# A helical minibinder against a winged helix protein

A surface that mixes positive charge with exposed hydrocarbon poses a problem of balance: a partner must cover the nonpolar groups without stripping the charged ones of water and leaving them unpaired. The target here, a winged helix DNA-binding protein from Alphaproteobacteria, offers such a surface across its helices, strands and loops. All structures and binding changes described here are computed, and none has been measured.

Target sequence: MTTTSDGEALSDNPVTGTLHTVTKEYFDLTRLIERLHRRLLDVVRNELINNGINQVNAVQAMLLANIGEEEIVIRDLTSRGYYLGSNVSYNIKKLVDLGFLTQTRAPHDKRSFTICLTDKGKQVSELIGTLQGQLAERFVGEIVDVDEVKAGTKLLRRLERSYTDYIDFGDL

Starting binder, 63 residues: SNYPETLEEAKSGFELLLEQYEYYIENFDPDDDEEDIRKFDKFFKEEFEQFGRNFIYFALYKN

The predicted pose of the binder on its target:
Amino acid sequence: MTTTSDGEALSDNPVTGTLHTVTKEYFDLTRLIERLHRRLLDVVRNELINNGINQVNAVQAMLLANIGEEEIVIRDLTSRGYYLGSNVSYNIKKLVDLGFLTQTRAPHDKRSFTICLTDKGKQVSELIGTLQGQLAERFVGEIVDVDEVKAGTKLLRRLERSYTDYIDFGDL
Amino acid sequence: SNYPETLEEAKSGFELLLEQYEYYIENFDPDDDEEDIRKFDKFFKEEFEQFGRNFIYFALYKN
């Protein structure tokens, strides 16, 4: 068998074997997504350490990078990105107290607060942005090509939409 | 990592959540857009549940 490095064996039952193979490939993909997320956080943690930044962890730094120049209404944090997964208010409070974020009453939404970066938060956001740019430059064209990146992005965006629909409406 | 590691950190985060919730309740309008109400309800439900888990953890294992 001259397949990928996994060397996967096929079942003798064509119908069952096809379903089994599809299920295995899906499981392998979901495990890879989890591992890549952890590896990305490890990369970010190393960058923070190398720059002497010890007040925030990798997840918090990614949140700062994802906010960028935006003003984000708090209600949208859960639906937009699960930037933190959980403990959103704890992490926002910590980042406000440390001077990375400000929280103010939203000028156009009487029911909420908005969050935006301070200058200190922007420094971390720019550090992570620069790192991501350097990694993209190194990886795209040498390890993967741009069409592979586009195809992967399309796949992941479809799965994200499918999961969101499943959580919200798909099995209701 | 992104969980409070001490009771004081948990209290500090909970105080912010309460401020956010009190502001939302004070300005609540049941005739507002149903999707926006659903987003706020989901946000507060998930956050209060997480702090409940955090406080139970400290009561059982860190006191």

The binder presents two helices. The first runs past the target's Ile74, Ile92 and Phe113 toward Arg111, while the second lies against the target's Arg75 and Val88. Each candidate carries substitutions in the template, meaning the best binder so far.

## 1. Positions 3 and 16

With glycine in place of Tyr3 and phenylalanine in place of Leu16, the candidate's affinity is estimated to be higher than that of the starting design. Leu16 rests on the target's Ile92 and Lys93, and the broader ring keeps these neighbors while reaching Ile74, Ser89 and Gln103. Position 3 only grazes the target in either form. Fuller packing at 16 is the likelier cause, although the two changes are not separated. Both enter the template.

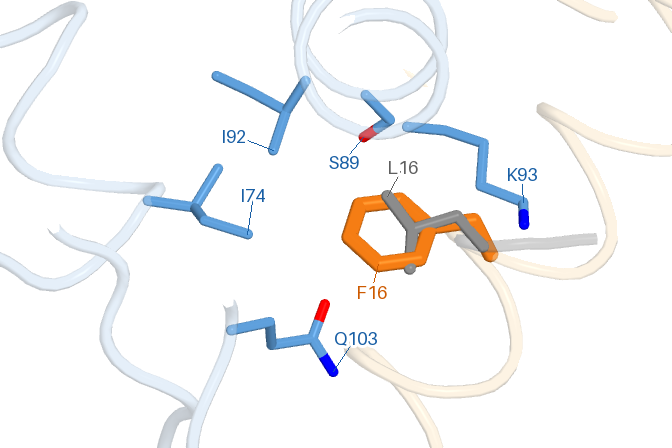
Phenylalanine (orange, new) in place of Leu16 (gray, old), with target residues Ile74, Ser89, Ile92, Lys93 and Gln103 in blue. Only one of the repeated predictions is pictured each time, with dashes for its possible hydrogen bonds; the discussion ignores those that don't recur across predictions.

## 2. Positions 23, 24, 43 and 50

Phenylalanine in place of Tyr23, asparagine in place of Tyr24, tryptophan in place of Phe43 and arginine in place of Gln50 are together predicted to be highly unfavorable for binding. No reliable complex emerges. In the template, both tyrosines lie against the target's Arg111, Phe43 covers Ile74, Arg75 and Val88, and Gln50 meets Asn87. With so much disturbed, no single substitution can be blamed, and the template stands.

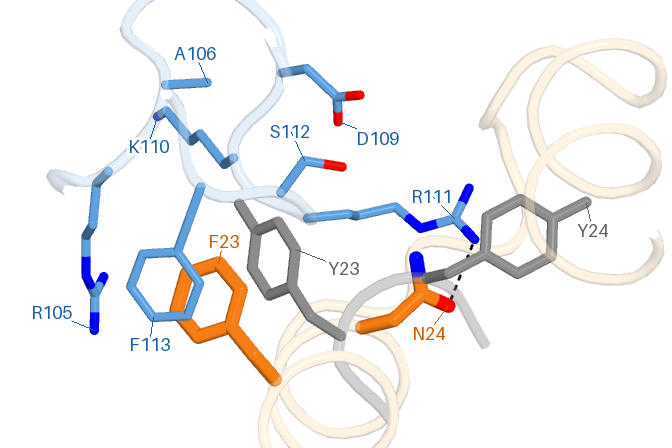
Phenylalanine in place of Tyr23 and asparagine in place of Tyr24, near target Arg105, Lys110, Arg111 and Phe113.

## 3. Positions 4 and 17

The sequence with lysine in place of Pro4 and valine in place of Leu17 is expected to bind much more loosely. Pro4 ordinarily sits against the target's Tyr90, and Leu17 against Ser89, but the candidate has no dependable placement. Losing proline's rigidity may loosen the loop, and valine is shorter than leucine and less suited to a helix. Neither is kept.

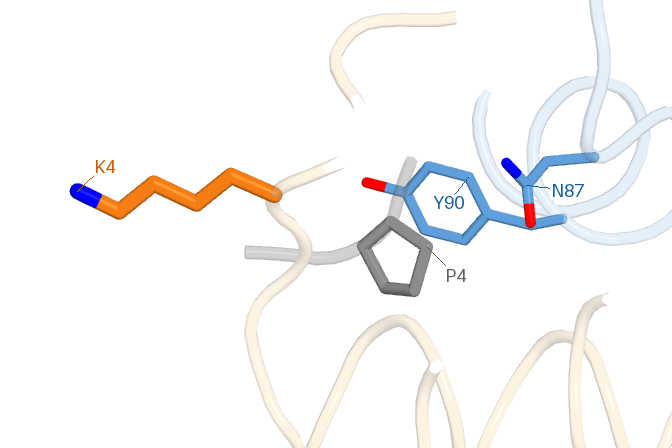
Lysine in place of Pro4, laid onto the template's pose beside target Asn87 and Tyr90.

## 4. Position 20

Next to the template, the candidate with methionine in place of Gln20 is predicted to bind far better. Gln20 touches the target's Phe113, whereas methionine lies against both Phe113 and Ile74. A flexible, nonpolar chain presumably suits this hydrophobic patch better than an amide that must give up water. The binder's Phe16 now also reaches Phe113, and its Glu19 pairs with target Arg105, although its Asp36 loses a salt bridge to Arg111. Met20 joins the template.

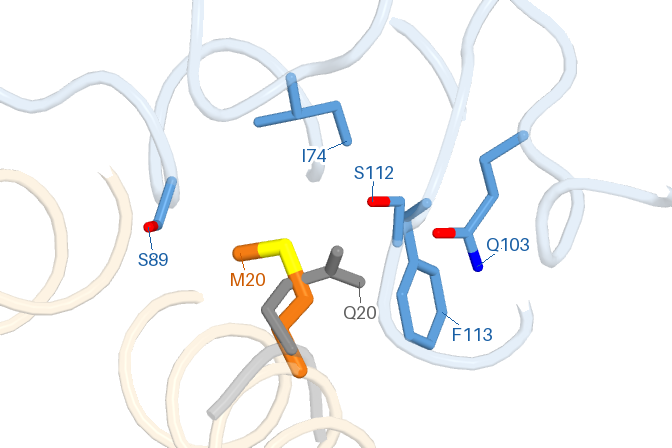
Methionine in place of Gln20, with target Ile74, Ser89, Gln103 and Phe113.

## 5. Position 20

Lysine in place of Met20 seems to diminish the computed affinity sharply. Lysine hydrogen-bonds to the target's Gln103 and still touches Phe113, but it gives up Ile74. The binder's Phe16 also leaves Ile74, and the salt bridge from Glu19 to target Arg105 disappears. A hydrogen bond apparently cannot repay the cost of putting charge in this patch. Methionine stays.

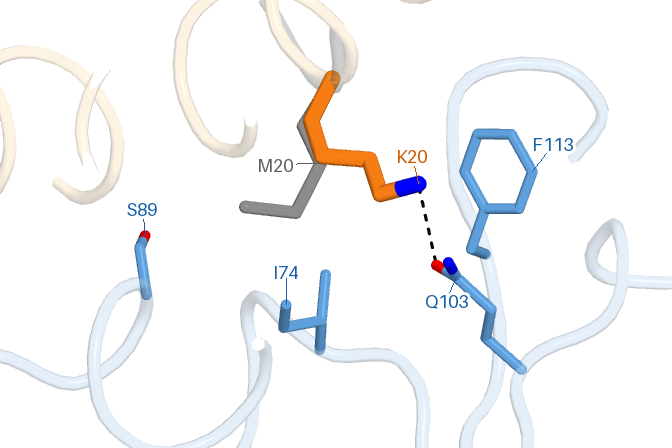
Lysine in place of Met20, with target Ile74, Gln103 and Phe113.

## 6. Position 40

The candidate with serine in place of Phe40 is modelled to bind about as well as the template. The ring's packing against the target's Arg75, Arg111 and Ser112 gives way to a hydrogen bond with Arg75. Either the polar contact compensates or the ring contributes little. The template retains Phe40.

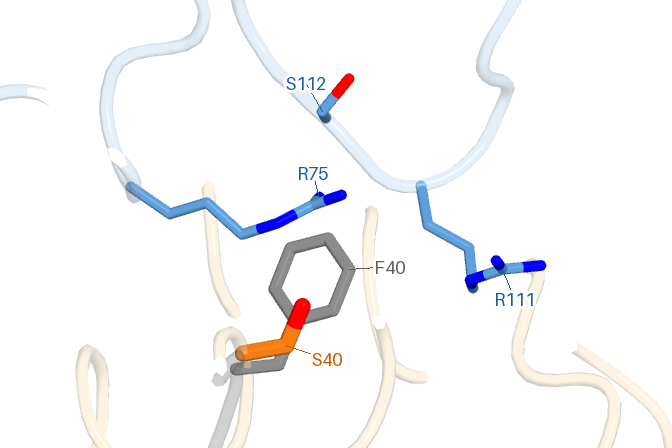
Serine in place of Phe40, with target Arg75, Arg111 and Ser112.

## 7. Positions 23 and 43

With phenylalanine in place of Tyr23 and tryptophan in place of Phe43, affinity is estimated to be lower than the template's. Lacking a hydroxyl, residue 23 loses its hydrogen bond to the backbone of target Lys110 and gains contact with Ala106 and Pro107. Trp43 holds the target's Arg75 but loses Ile74 and Val88, while the binder's Phe40 comes off Arg111. The larger indole may be crowded out of position. The pair is not adopted.

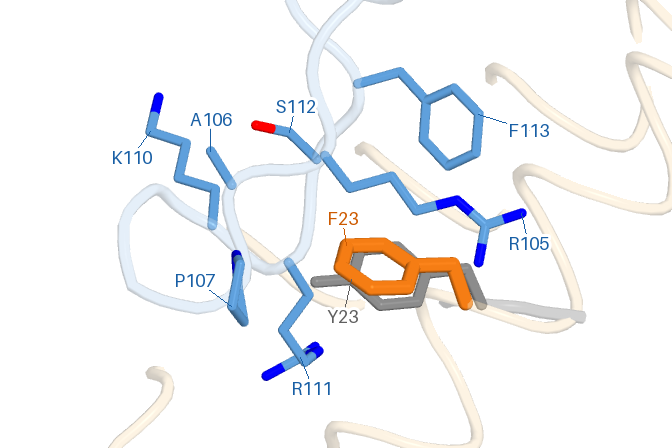
Phenylalanine in place of Tyr23, with target Arg105, Ala106, Pro107, Lys110 and Phe113.

## 8. Positions 3, 20, 24 and 43

Valine in place of Gly3, tyrosine in place of Met20, aspartate in place of Tyr24 and serine in place of Phe43 are predicted to be strongly unfavorable as a set. The complex is too uncertain to inspect. Plausibly, a rigid ring at 20 fits poorly against the target's Ile74 and Phe113, while small polar residues at 24 and 43 uncover Arg111 and Val88. The template is unchanged.

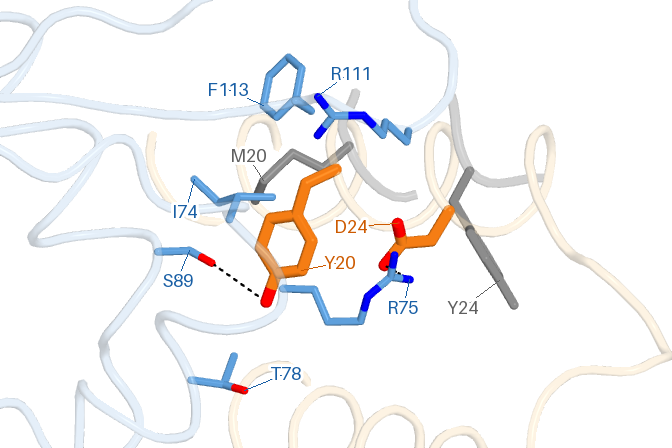
Tyrosine in place of Met20 and aspartate in place of Tyr24, near target Ile74, Arg75, Arg111 and Phe113.

## 9. Position 9

The sequence with aspartate in place of Glu9 is expected to bind about as tightly as the template. The shorter acid still touches the target's Tyr90 but no longer hydrogen-bonds to it, which suggests that this bond is worth little. Glu9 remains.

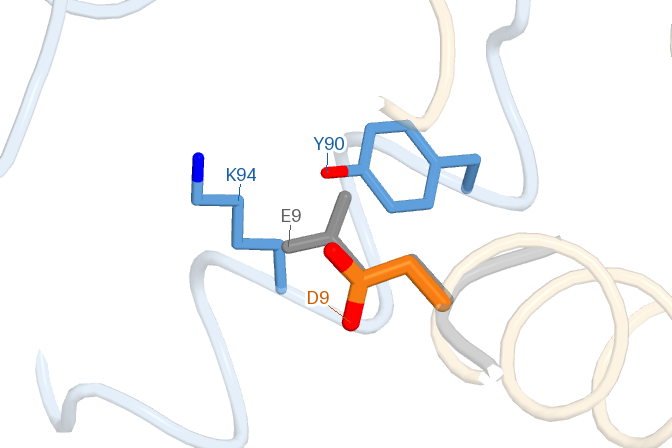
Aspartate in place of Glu9, with target Tyr90 and Lys94.

## 10. Position 43

Next to the template, the candidate with alanine in place of Phe43 is predicted to bind far worse, and it finds no well-defined position. A methyl group cannot span the target's Ile74, Arg75 and Val88 as the ring does. Because this substitution stands alone, it points to residue 43 as an anchor of the second helix. Phe43 is retained.

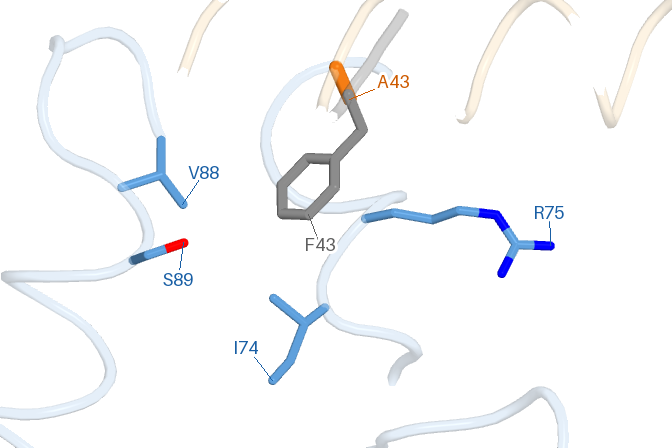
Alanine in place of Phe43, with target Ile74, Arg75 and Val88.

## 11. Positions 2 and 43

Aspartate in place of Asn2, together with tryptophan in place of Phe43, seems to reduce the modelled affinity. Asp2 keeps the backbone bond to the target's Asn91 and adds hydrogen bonds to Ser86 and Asn87. Trp43, however, again loses Ile74 and Val88, and the binder's Glu47 loses its bond to the Val88 backbone. The resemblance to candidate 7 suggests that tryptophan fits poorly in this template. Neither change is carried forward.

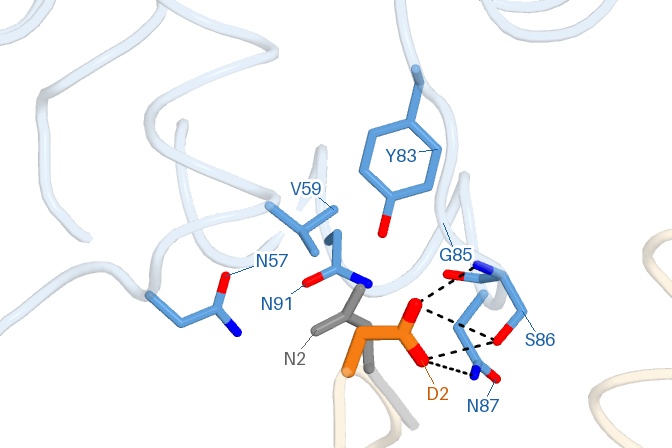
Aspartate in place of Asn2, with target Ser86, Asn87 and Asn91.

## 12. Positions 16 and 19

The candidate with tyrosine in place of Phe16 and glutamine in place of Glu19 is predicted to bind worse. Tyr16 hydrogen-bonds to the target's Gln103 but loses Phe113. Neutral Gln19 forfeits both the salt bridge to target Arg105 and the packing on Phe113, leaving it without a lasting partner. Either loss could explain the result, and the template keeps both of its residues.

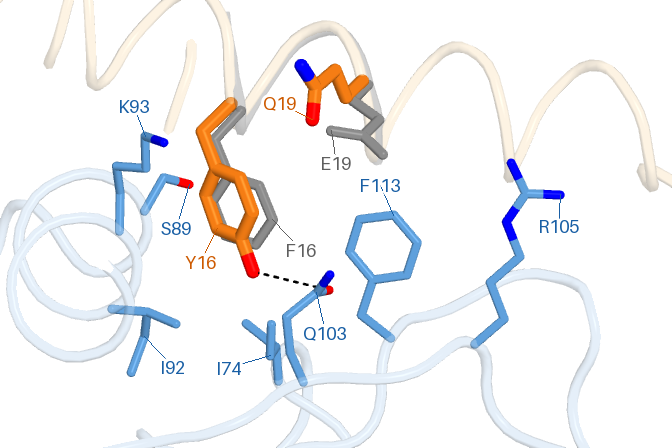
Tyrosine in place of Phe16 and glutamine in place of Glu19, with target Ile74, Gln103, Arg105 and Phe113.

## 13. Positions 23, 28, 40 and 43

With phenylalanine in place of Tyr23, tyrosine in place of Phe28, serine in place of Phe40 and tryptophan in place of Phe43, affinity is estimated to be higher than the template's. Phe23 again trades the target's Lys110 for Ala106 and Pro107. This time Trp43 preserves the contacts with target Ile74, Arg75 and Val88, and Ser40 hydrogen-bonds to Arg75. Residue 28 only brushes Arg111, before and after.

Candidate 7 differs from this one only at 28 and 40. Since 40 lies one helical turn from 43, a reasonable inference is that serine makes room for the indole, though a role for Tyr28 cannot be excluded. All four substitutions pass into the template.

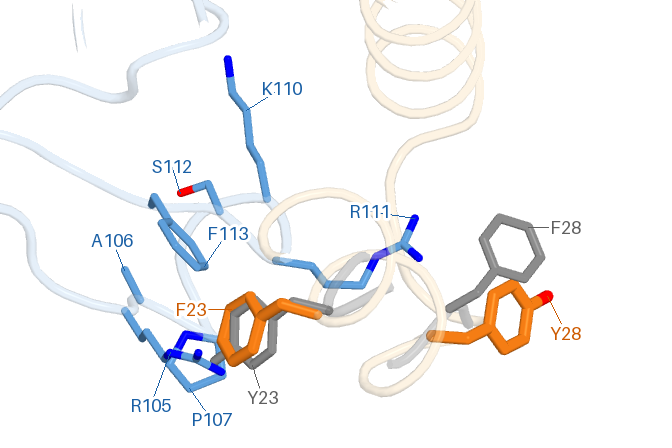
Phenylalanine in place of Tyr23 and tyrosine in place of Phe28, near target Arg105, Pro107, Arg111 and Phe113.

## 14. Positions 9, 29, 36 and 47

Arginine in place of Glu9, phenylalanine in place of Asp29, glutamate in place of Asp36 and alanine in place of Glu47 are jointly predicted to be very unfavorable. No trustworthy pose is obtained. Alanine cannot reproduce the hydrogen bonds from Glu47 to the target's Ser89 side chain and the backbone of Val88 and Ser89. The set also removes negative charge facing a basic surface. Either effect may matter, and the template stands.

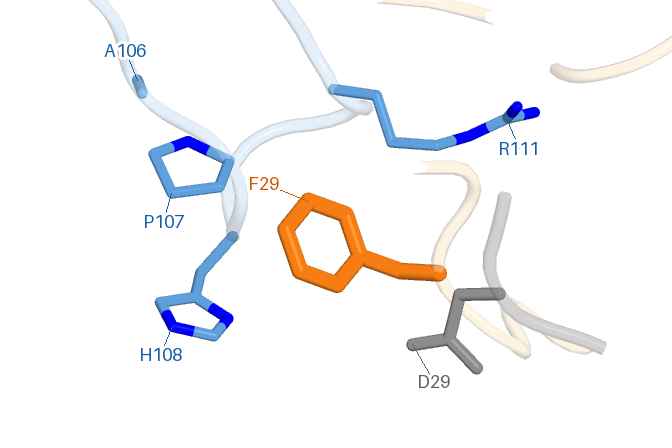
Phenylalanine in place of Asp29, laid onto the template's pose near target Pro107, His108 and Arg111.

## 15. Positions 3, 12, 28 and 43

The sequence with leucine in place of Gly3, aspartate in place of Ser12, phenylalanine in place of Tyr28 and phenylalanine in place of Trp43 is expected to bind far more loosely. The binder docks differently: residue 43 leaves the target's Ile74, Arg75 and Val88 for Tyr90, Lys93 and Lys94, and Asp12 pairs with Arg105. Leu3 has no steady partner, and Phe28 grazes Ser86. These contacts do not reveal which change drives the move. None is kept.

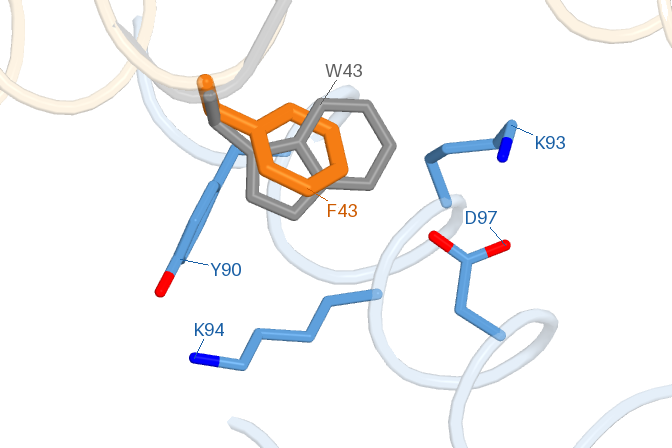
Phenylalanine in place of Trp43, with the template laid onto the new pose near target Tyr90, Lys93, Lys94 and Asp97.

## 16. Positions 16 and 23

Next to the template, the candidate with alanine in place of Phe16 and tyrosine in place of Phe23 is predicted to bind much worse. Ala16 touches only the target's Lys93, abandoning Ile74, Ser89, Ile92, Gln103 and Phe113. Tyr23 recovers its bond to the target's Lys110 backbone but loses Ala106, Pro107 and Ser112. Because earlier templates accommodate Tyr23, the gap at 16 is the likelier cause. The template is unchanged.

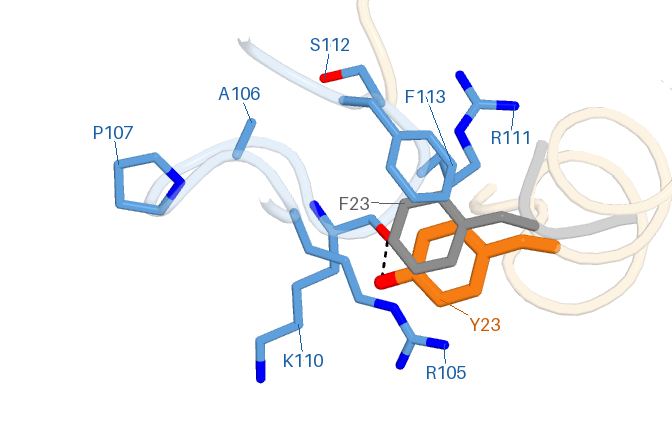
Tyrosine in place of Phe23, with target Arg105, Pro107, Lys110, Arg111 and Phe113.

## What the target asks of a binder

The best design is candidate 13, which has a confidently modelled interface and is predicted to bind far better than the start. It carries Gly3, Phe16, Met20, Phe23, Tyr28, Ser40 and Trp43.

Final binder: SNGPETLEEAKSGFEFLLEMYEFYIENYDPDDDEEDIRKSDKWFKEEFEQFGRNFIYFALYKN

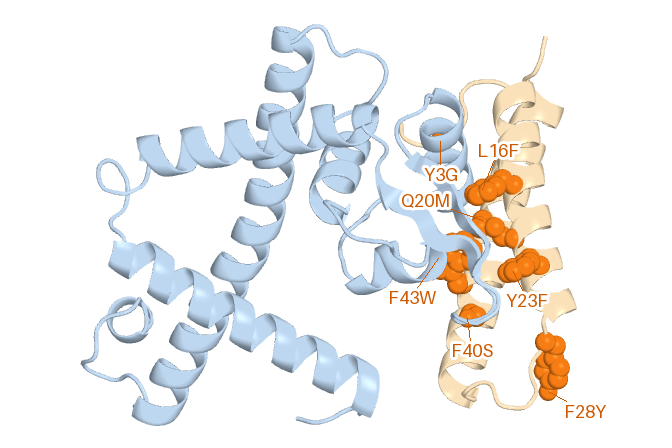
The final complex, with the target pale blue, the binder pale orange and the side chains that differ from the start as orange spheres.

The predictions favor nonpolar cover for the target's Ile74 and Phe113, supplied by phenylalanine at binder position 16 and, most clearly, methionine at 20. Position 43 calls for a large aromatic residue over the target's Ile74, Arg75 and Val88, with tryptophan favored only in the design that also has a small residue at 40. Rings at 23 and 24 lie along the target's Arg105 and Arg111.

Around this core, the favored designs keep Glu19 facing target Arg105, Glu47 bonded to Val88 and Ser89, and Pro4 against Tyr90, although none of these is tested alone. Position 9 accepts either acid. The predictions argue against amide or lysine side chains at 20, against shrinking the rings at 16 or 43 to alanine, and against trading nonpolar packing in the core for a hydrogen bond.